Designing a minibinder against CymR

How can a small helical protein grip a patch where an isoleucine and aromatic tyrosines lie among charged and polar groups? Covering nonpolar surface is favorable, but polar groups that lose their water need new partners. This is the problem posed by CymR, an HTH-type transcriptional regulator from Bacillota.

Target sequence: MRISAKGRYGLAAMIYLASGFEGQRFITVTSISEELDISKIYLEQVFSSFKKAGLVESAKGAGGGYRLLLPPDKVTVYDILSATEQTLFEKAKEFPGSRAKNIDRAIRETVVEAVDRAVADKLKSVTVYDLASAAEKYGTQDNIMFYI

Starting binder, 66 residues: MSKEEKEKFEKELEKRYYEYKKKSKNVDEMMRRFKEFVRKSGGDPDDLDDFLPPVLLKIEKEKAKQ

Structure prediction before any mutation:
Amino acid sequence: MRISAKGRYGLAAMIYLASGFEGQRFITVTSISEELDISKIYLEQVFSSFKKAGLVESAKGAGGGYRLLLPPDKVTVYDILSATEQTLFEKAKEFPGSRAKNIDRAIRETVVEAVDRAVADKLKSVTVYDLASAAEKYGTQDNIMFYI
Amino acid sequence: MSKEEKEKFEKELEKRYYEYKKKSKNVDEMMRRFKEFVRKSGGDPDDLDDFLPPVLLKIEKEKAKQ
Repeated sequence: MRISAKGRYGLAAMIYLASGFEGQRFITVTSISEELDISKIYLEQVFSSFKKAGLVESAKGAGGGYRLLLPPDKVTVYDILSATEQTLFEKAKEFPGSRAKNIDRAIRETVVEAVDRAVADKLKSVTVYDLASAAEKYGTQDNIMFYI
Repeated sequence: MSKEEKEKFEKELEKRYYEYKKKSKNVDEMMRRFKEFVRKSGGDPDDLDDFLPPVLLKIEKEKAKQ
């Protein structure tokens, strides 16, 4: 499995949107771009994918804006990466011979599919709420360590 | 990829941003044009995600200063 830059930007953007969820606030792409140092053009592409997947809604107005449709603890990393990635898991190539088909199946079912399931299960267990909580914790730790 | 090759590619992407922005109705169409360019050049369109975002961010910051 590979996480693209689009997927990483999507995770970061969703963490930021979680900060506005309690008030049901729309957050502009400009605000996100400035806070995270991510191109507005790439954020628009990311949010287009999220809107199609039903993870966010948009509002018209100056600069436009987005907000989460679901509570942060109900949006998983799996949901985000499924929205931003065309294919989360590569299809295994098959060997050309008839005996190779049995070998292909053994590798695919015993290793490839089992690893893919374990990764998918892990991604489904981590929410935007979990990520936002971790990010807040690390920000607080860094600030405390710097002042004294 | 070498430092010179990266810089050359980034300059080409910047040039094409201005061309594609004029030709495209929306971001999705512009992104398809970038991917087509990379594919026709013999590259992997997935590599675009490694090179294009910092180029676009640079352009956006320069416009914000004007």

Every structure and binding outcome here is computed rather than measured. Each round makes substitutions in the parent sequence, meaning the best design so far, and is judged against it.

Round 1. Problem: Binder Lys3, in helix 1, has no lasting target contact. Is K3E predicted to sacrifice binding strength? Solution: No, predicted strength is preserved. Glu3 also stays clear of the target, which probably explains why reversing the charge matters little. The parent sequence stays.

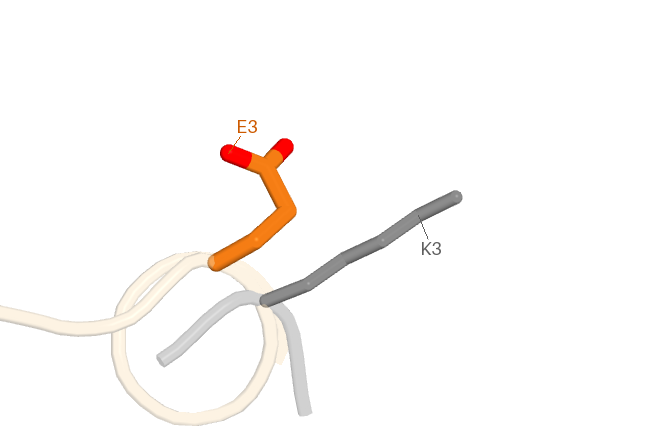
K3E, with the old side chain gray and the new one orange; target residues, blue in close-ups, are too distant to appear. The close-ups each come from a single predicted structure, whose polar contacts are dashed; the text counts only contacts that most of the models share.

Round 2. Problem: Binder Asp50, in helix 3, has no consistent partner on the target. Is D50E likely to make the binder stickier? Solution: No, predicted binding is about unchanged. The longer Glu50 keeps the charge and just grazes target Ala5, apparently too lightly to help. It is not adopted.

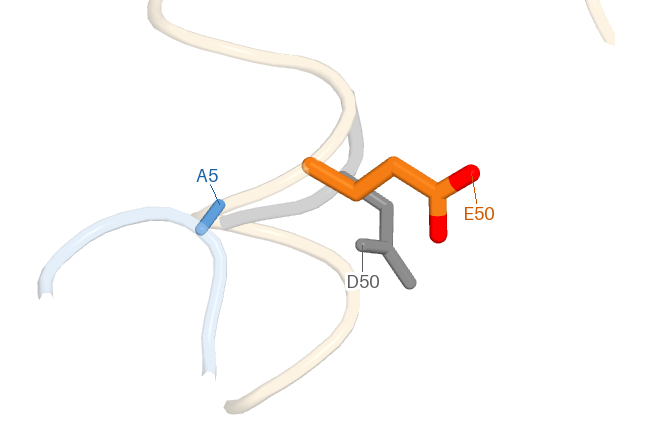
D50E beside target Ala5.

Round 3. Problem: Binder Lys11, in helix 1, is off the interface, while Met30, in helix 2, rests against target Ile41. Good or bad for predicted binding: K11E + M30L? Solution: Neither good nor bad. Glu11 finds no partner and Leu30 only brushes Ile41, suggesting that close contact from position 30 is dispensable. Neither substitution is kept.

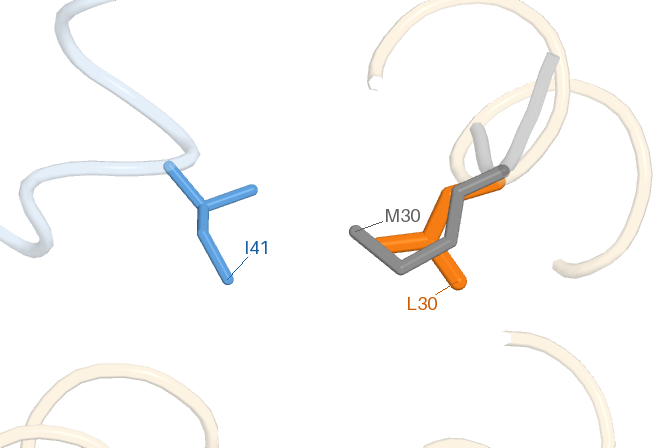
M30L beside target Ile41.

Round 4. Problem: Binder Met30 still lies against target Ile41. Is predicted binding preserved in the M30Y variant? Solution: No, it is reduced, and the complex cannot be modelled reliably. Since leucine is tolerated, tyrosine's rigid ring or polar hydroxyl may be a poor fit. Met30 stays.

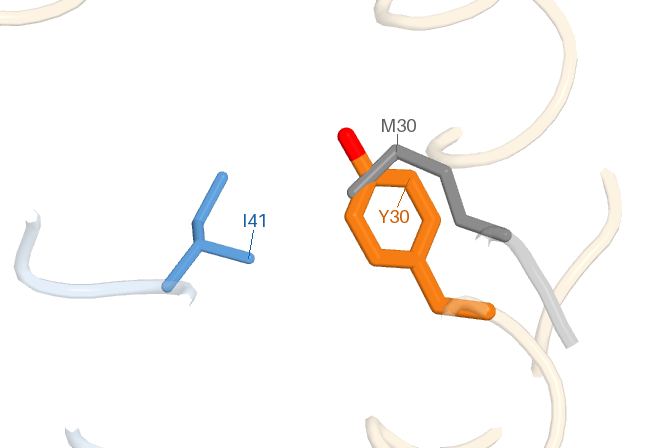
M30Y near target Ile41.

Round 5. Problem: Binder Met31, in helix 2, contacts target Tyr42 and Gln45. Evaluate how M31F affects predicted binding compared with the parent sequence. Solution: It probably outperforms the parent by a wide margin. Phe31 keeps those contacts and also reaches target Ile41. Nearby, binder Val27 gains contact with target Glu44, and binder Asp28 forms a hydrogen bond to target Ser48 and a salt bridge with Lys52. The broad ring plausibly covers the nonpolar patch better and settles helix 2 against the target. This becomes the parent sequence.

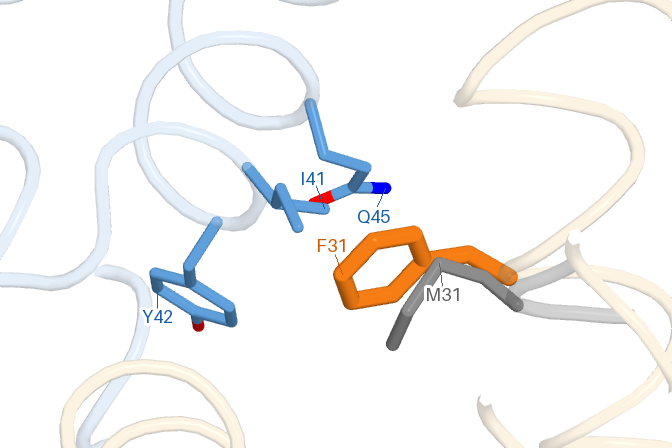
M31F with target Ile41, Tyr42 and Gln45.

Round 6. Problem: In binder helix 3, Leu56 touches target Ile41. Binder Glu60 nestles against target Ser39, Lys40 and Ile41, hydrogen-bonding to Ser39 and the backbone of Lys40 and Ile41. Is L56F + E60Q predicted to sacrifice strength? Solution: Yes, a great deal of it. Phe56 still meets Ile41. Gln60 holds on to Lys40 and bonds to target Ser33, but loses Ser39 and Ile41. A neutral amide may be a poor replacement for the carboxylate, though the larger ring could share the blame. Both are dropped.

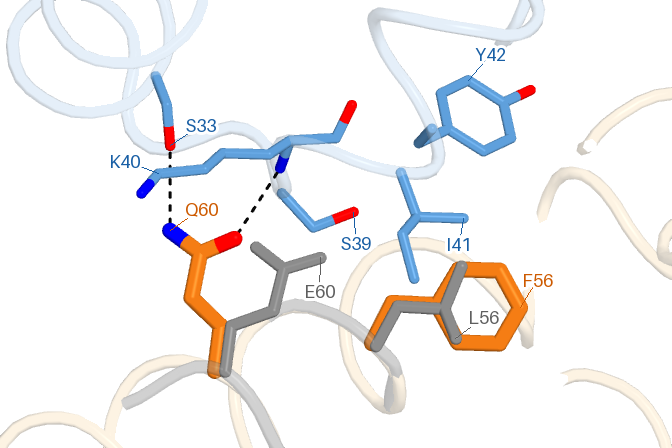
L56F + E60Q with target Ser33, Ser39, Lys40, Ile41 and Tyr42.

Round 7. Problem: In the current parent sequence, binder Asp50 lightly brushes target Ala5 and Arg8. Is D50I likely to make the binder stickier? Solution: No, it is predicted to be much less sticky. Ile50 has no lasting contact, and binder Asp49 shifts from target Tyr42 and Lys6 toward Arg2, Ser4 and Ala5. Because glutamate was tolerated earlier, this position may prefer an acid near the target's basic residues, or dislike a β-branched side chain in its helix. Asp50 stays.

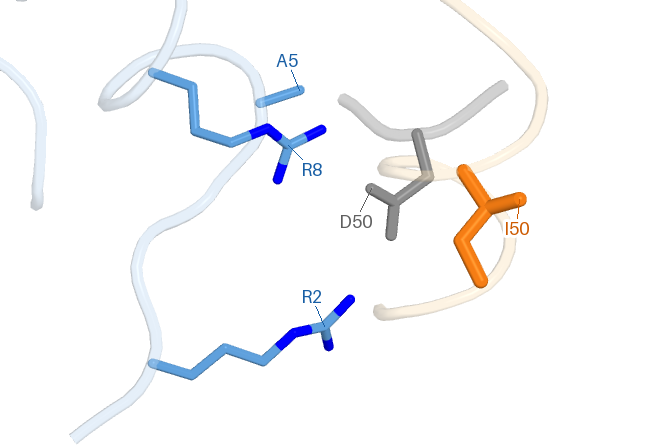
D50I with target Arg2, Ala5 and Arg8.

Round 8. Problem: Binder Phe31 covers target Ile41, Tyr42 and Gln45, while binder Leu57, in helix 3, leans on target Asp37 and Ser39. Good or bad for predicted binding: F31N + L57M? Solution: Very bad, and no dependable binding arrangement emerges. Trading the ring for a small polar amide is the likelier cause, but the two effects cannot be separated. Neither is kept.

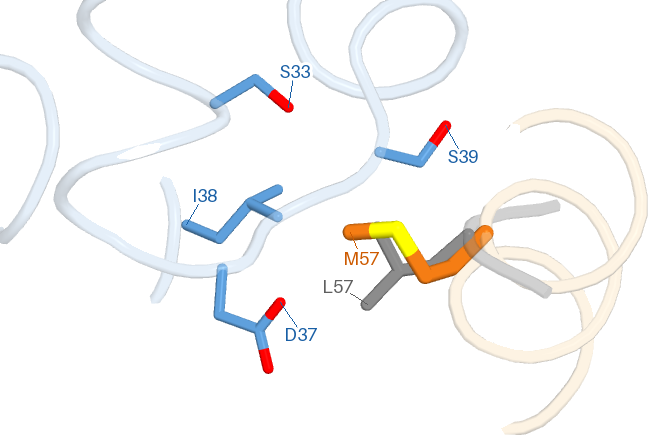
L57M near target Ser33, Asp37, Ile38 and Ser39.

Round 9. Problem: Binder Glu60 hydrogen-bonds to target Ser39 and the backbone of Lys40 and Ile41. Is predicted binding preserved in the E60R variant? Solution: No, it is greatly reduced, and the binder's placement becomes uncertain. Backbone NH groups at the start of a helix welcome a negative hydrogen-bond acceptor, so a long, positive donor probably mismatches this site. Glu60 stays.

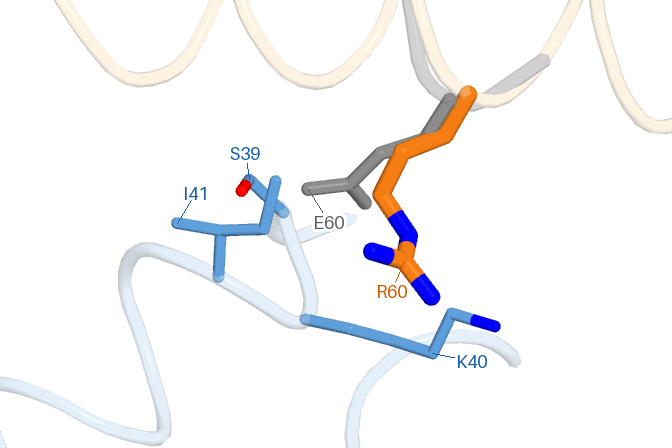
E60R laid onto the earlier design's pose, with target Ser39, Lys40 and Ile41.

Round 10. Problem: Binder Phe31 spans target Ile41, Tyr42 and Gln45, and binder Glu60 engages target Ser39 through Ile41. Evaluate the predicted effect of F31M + E60R against the parent sequence. Solution: It probably underperforms by far, and yields no trustworthy complex. That fits the single substitutions, since methionine trails phenylalanine at position 31 and Arg60 is damaging alone. Both are discarded.

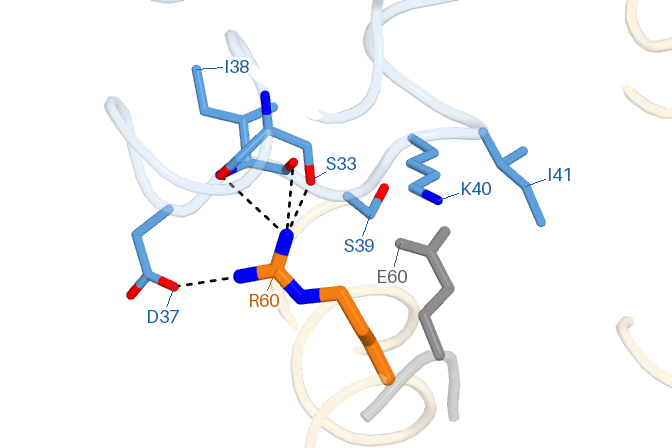
E60R near target Ser33 and Asp37 through Ile41.

Round 11. Problem: The same binder residues, Phe31 and Glu60, both touch target Ile41. Is F31V + E60K predicted to sacrifice strength? Solution: Yes, heavily, with no reliable placement of the binder. Valine presumably covers less of the patch, and lysine repeats the charge reversal at position 60, but their shares of the loss are unknown. The parent sequence stays.

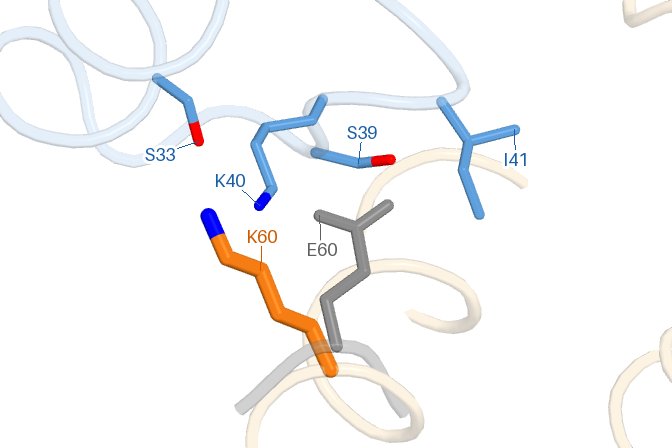
E60K laid onto the earlier design's pose, with target Ser33, Ser39, Lys40 and Ile41.

Round 12. Problem: Binder Pro54 and Lys63, both in helix 3, lack lasting target contacts. Is P54L + K63E likely to make the binder stickier? Solution: Yes, it is predicted to be stickier. Leu54 only grazes target Tyr9, Glu63 touches nothing, and binder Asp49 stops packing against target Lys6 and Tyr42. These contacts do little to explain the gain. Removing a proline might steady the helix, or the charge change might help, but neither is tested alone. Both enter the parent sequence.

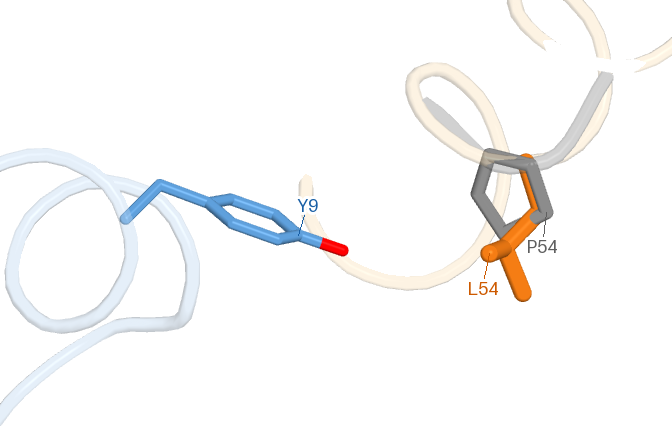
P54L beside target Tyr9.

Round 13. Problem: Binder Leu57 rests on target Asp37 and Ser39, and binder Glu60 bonds to target Ser39 and the Lys40 and Ile41 backbone. Good or bad for predicted binding: L57G + E60D? Solution: Very bad. Gly57 scarcely reaches Ser39. Asp60 still touches Ser39 and bonds to the Lys40 backbone, but loses the hydrogen bonds to Ser39 and Ile41. Aspartate may be too short despite its charge, while glycine removes packing and may loosen the helix. Both are dropped.

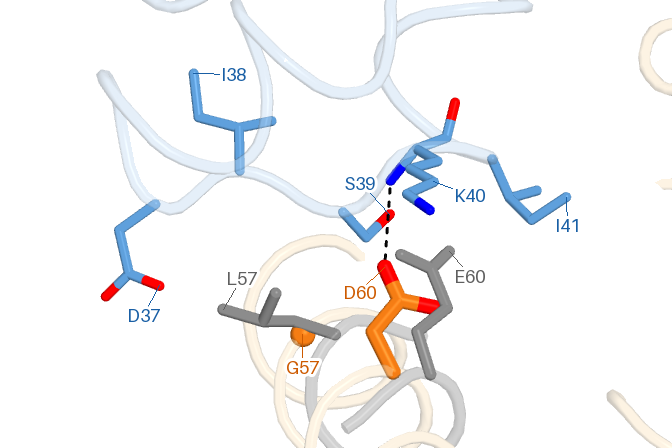
L57G + E60D with target Asp37 through Ile41.

Round 14. Problem: Binder Lys6 and Lys8, in helix 1, sit away from the interface. Is predicted binding preserved in the K6R + K8A variant? Solution: Yes, essentially preserved. Neither Arg6 nor Ala8 engages the target, so this stretch seems tolerant. The parent sequence stays.

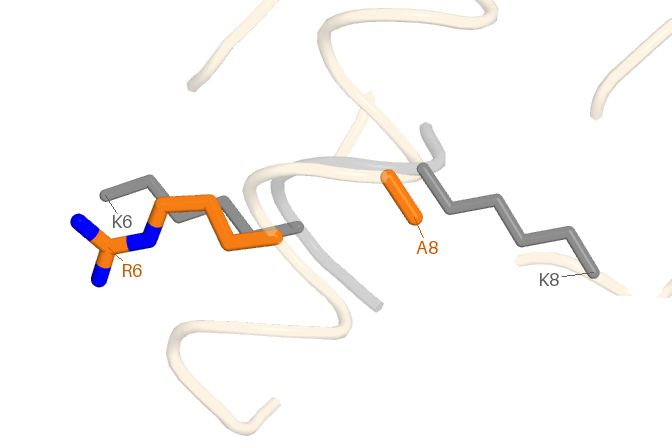
K6R + K8A, with no target residue near enough to draw.

Round 15. Problem: Binder Phe31 contacts target Ile41, Tyr42 and Gln45, and binder Leu57 contacts target Asp37 and Ser39. Evaluate the predicted effect of F31A + L57G against the parent sequence. Solution: It probably underperforms by a large margin. Ala31 retains only Gln45, Gly57 just skims Ser39, and binder Val27 loses Gln45. Stripping nonpolar bulk from both helices likely leaves the surfaces poorly matched, although neither substitution can be singled out. Neither is kept.

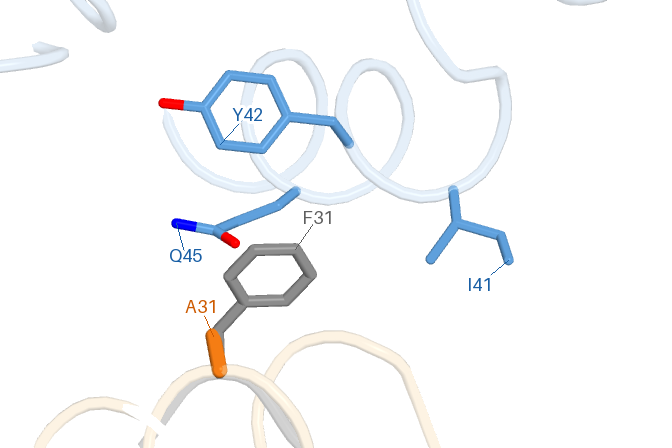
F31A with target Ile41, Tyr42 and Gln45.

Round 16. Problem: Binder Asn26, in the loop before helix 2, has no regular target partner. Is N26D predicted to sacrifice strength? Solution: No, predicted strength is preserved. Asp26 also stays off the target. Binder Asp49 trades its hydrogen bond to target Tyr42 for contacts with Ser4 and Ala5, suggesting that its partners are interchangeable. The substitution is not adopted.

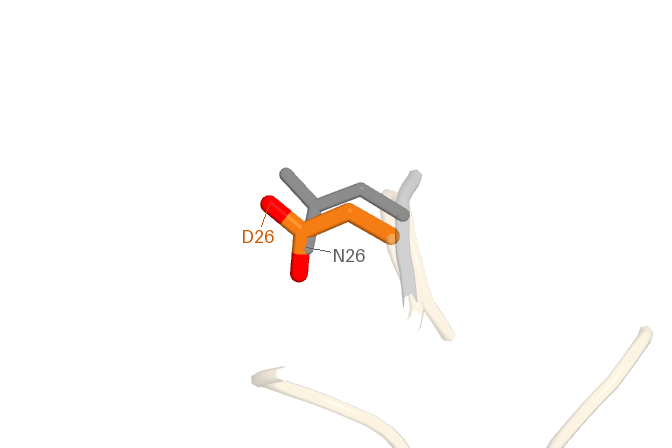
N26D, with no target residue near enough to draw.

Round 17. Problem: Binder Tyr20, in helix 1, makes no lasting target contact. Is Y20F likely to make the binder stickier? Solution: No, predicted binding is about unchanged. Phe20 finds no partner either, so the hydroxyl appears dispensable. Binder Asp49 again leaves target Tyr42, this time for Arg2, Ser4 and Ala5. The parent sequence stays.

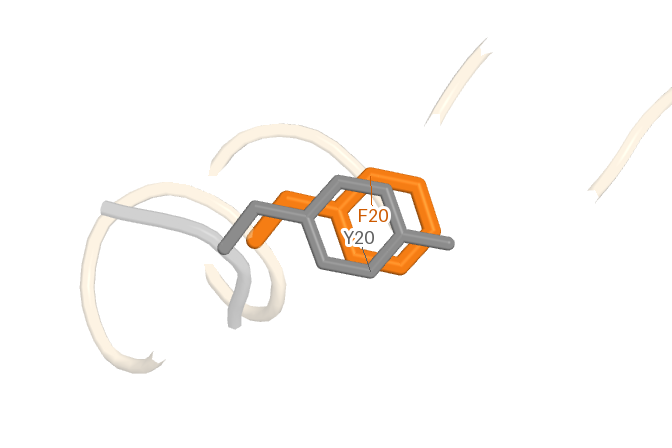
Y20F, with no target residue near enough to draw.

The best design overall carries M31F + P54L + K63E. It is predicted to bind far better than the starting binder, with a confidently modelled interface.

Final sequence: MSKEEKEKFEKELEKRYYEYKKKSKNVDEMFRRFKEFVRKSGGDPDDLDDFLPLVLLKIEKEEAKQ

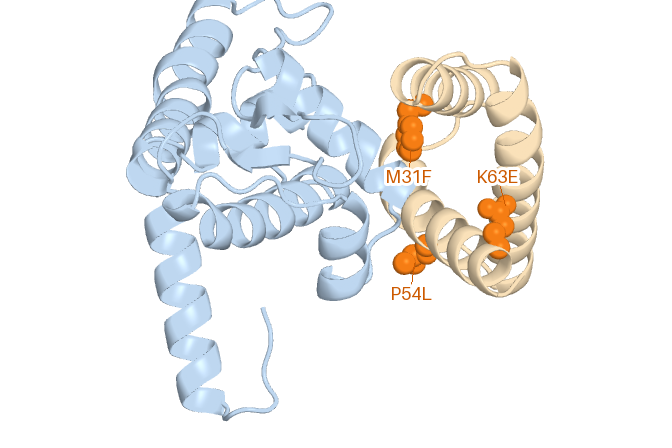
The final complex, with the target pale blue, the binder pale orange and side chains that differ from the start as orange spheres.

What does CymR want from a binder? The predictions favor nonpolar cover over target Ile41 and Tyr42, centered on an aromatic ring at binder position 31 and supported by Tyr17, Pro53 and Leu56. They also favor glutamate at binder position 60, with the charge and reach to hydrogen-bond to target Ser39 and the Lys40 and Ile41 backbone, and Leu57 beside it. At the rim, the modelled salt bridges pair binder Asp28, Asp46 and Lys61 with target Lys52, Arg2 and Asp37, respectively, though none is tested directly. Leu54 and Glu63 are favored as a pair.

The predictions argue against arginine at binder position 60, tyrosine at 30 and isoleucine at 50. Combinations that shrink position 31, put glycine at 57 or otherwise replace Glu60 also fare poorly, while the substitutions tried in helix 1 and the following loop make little predicted difference.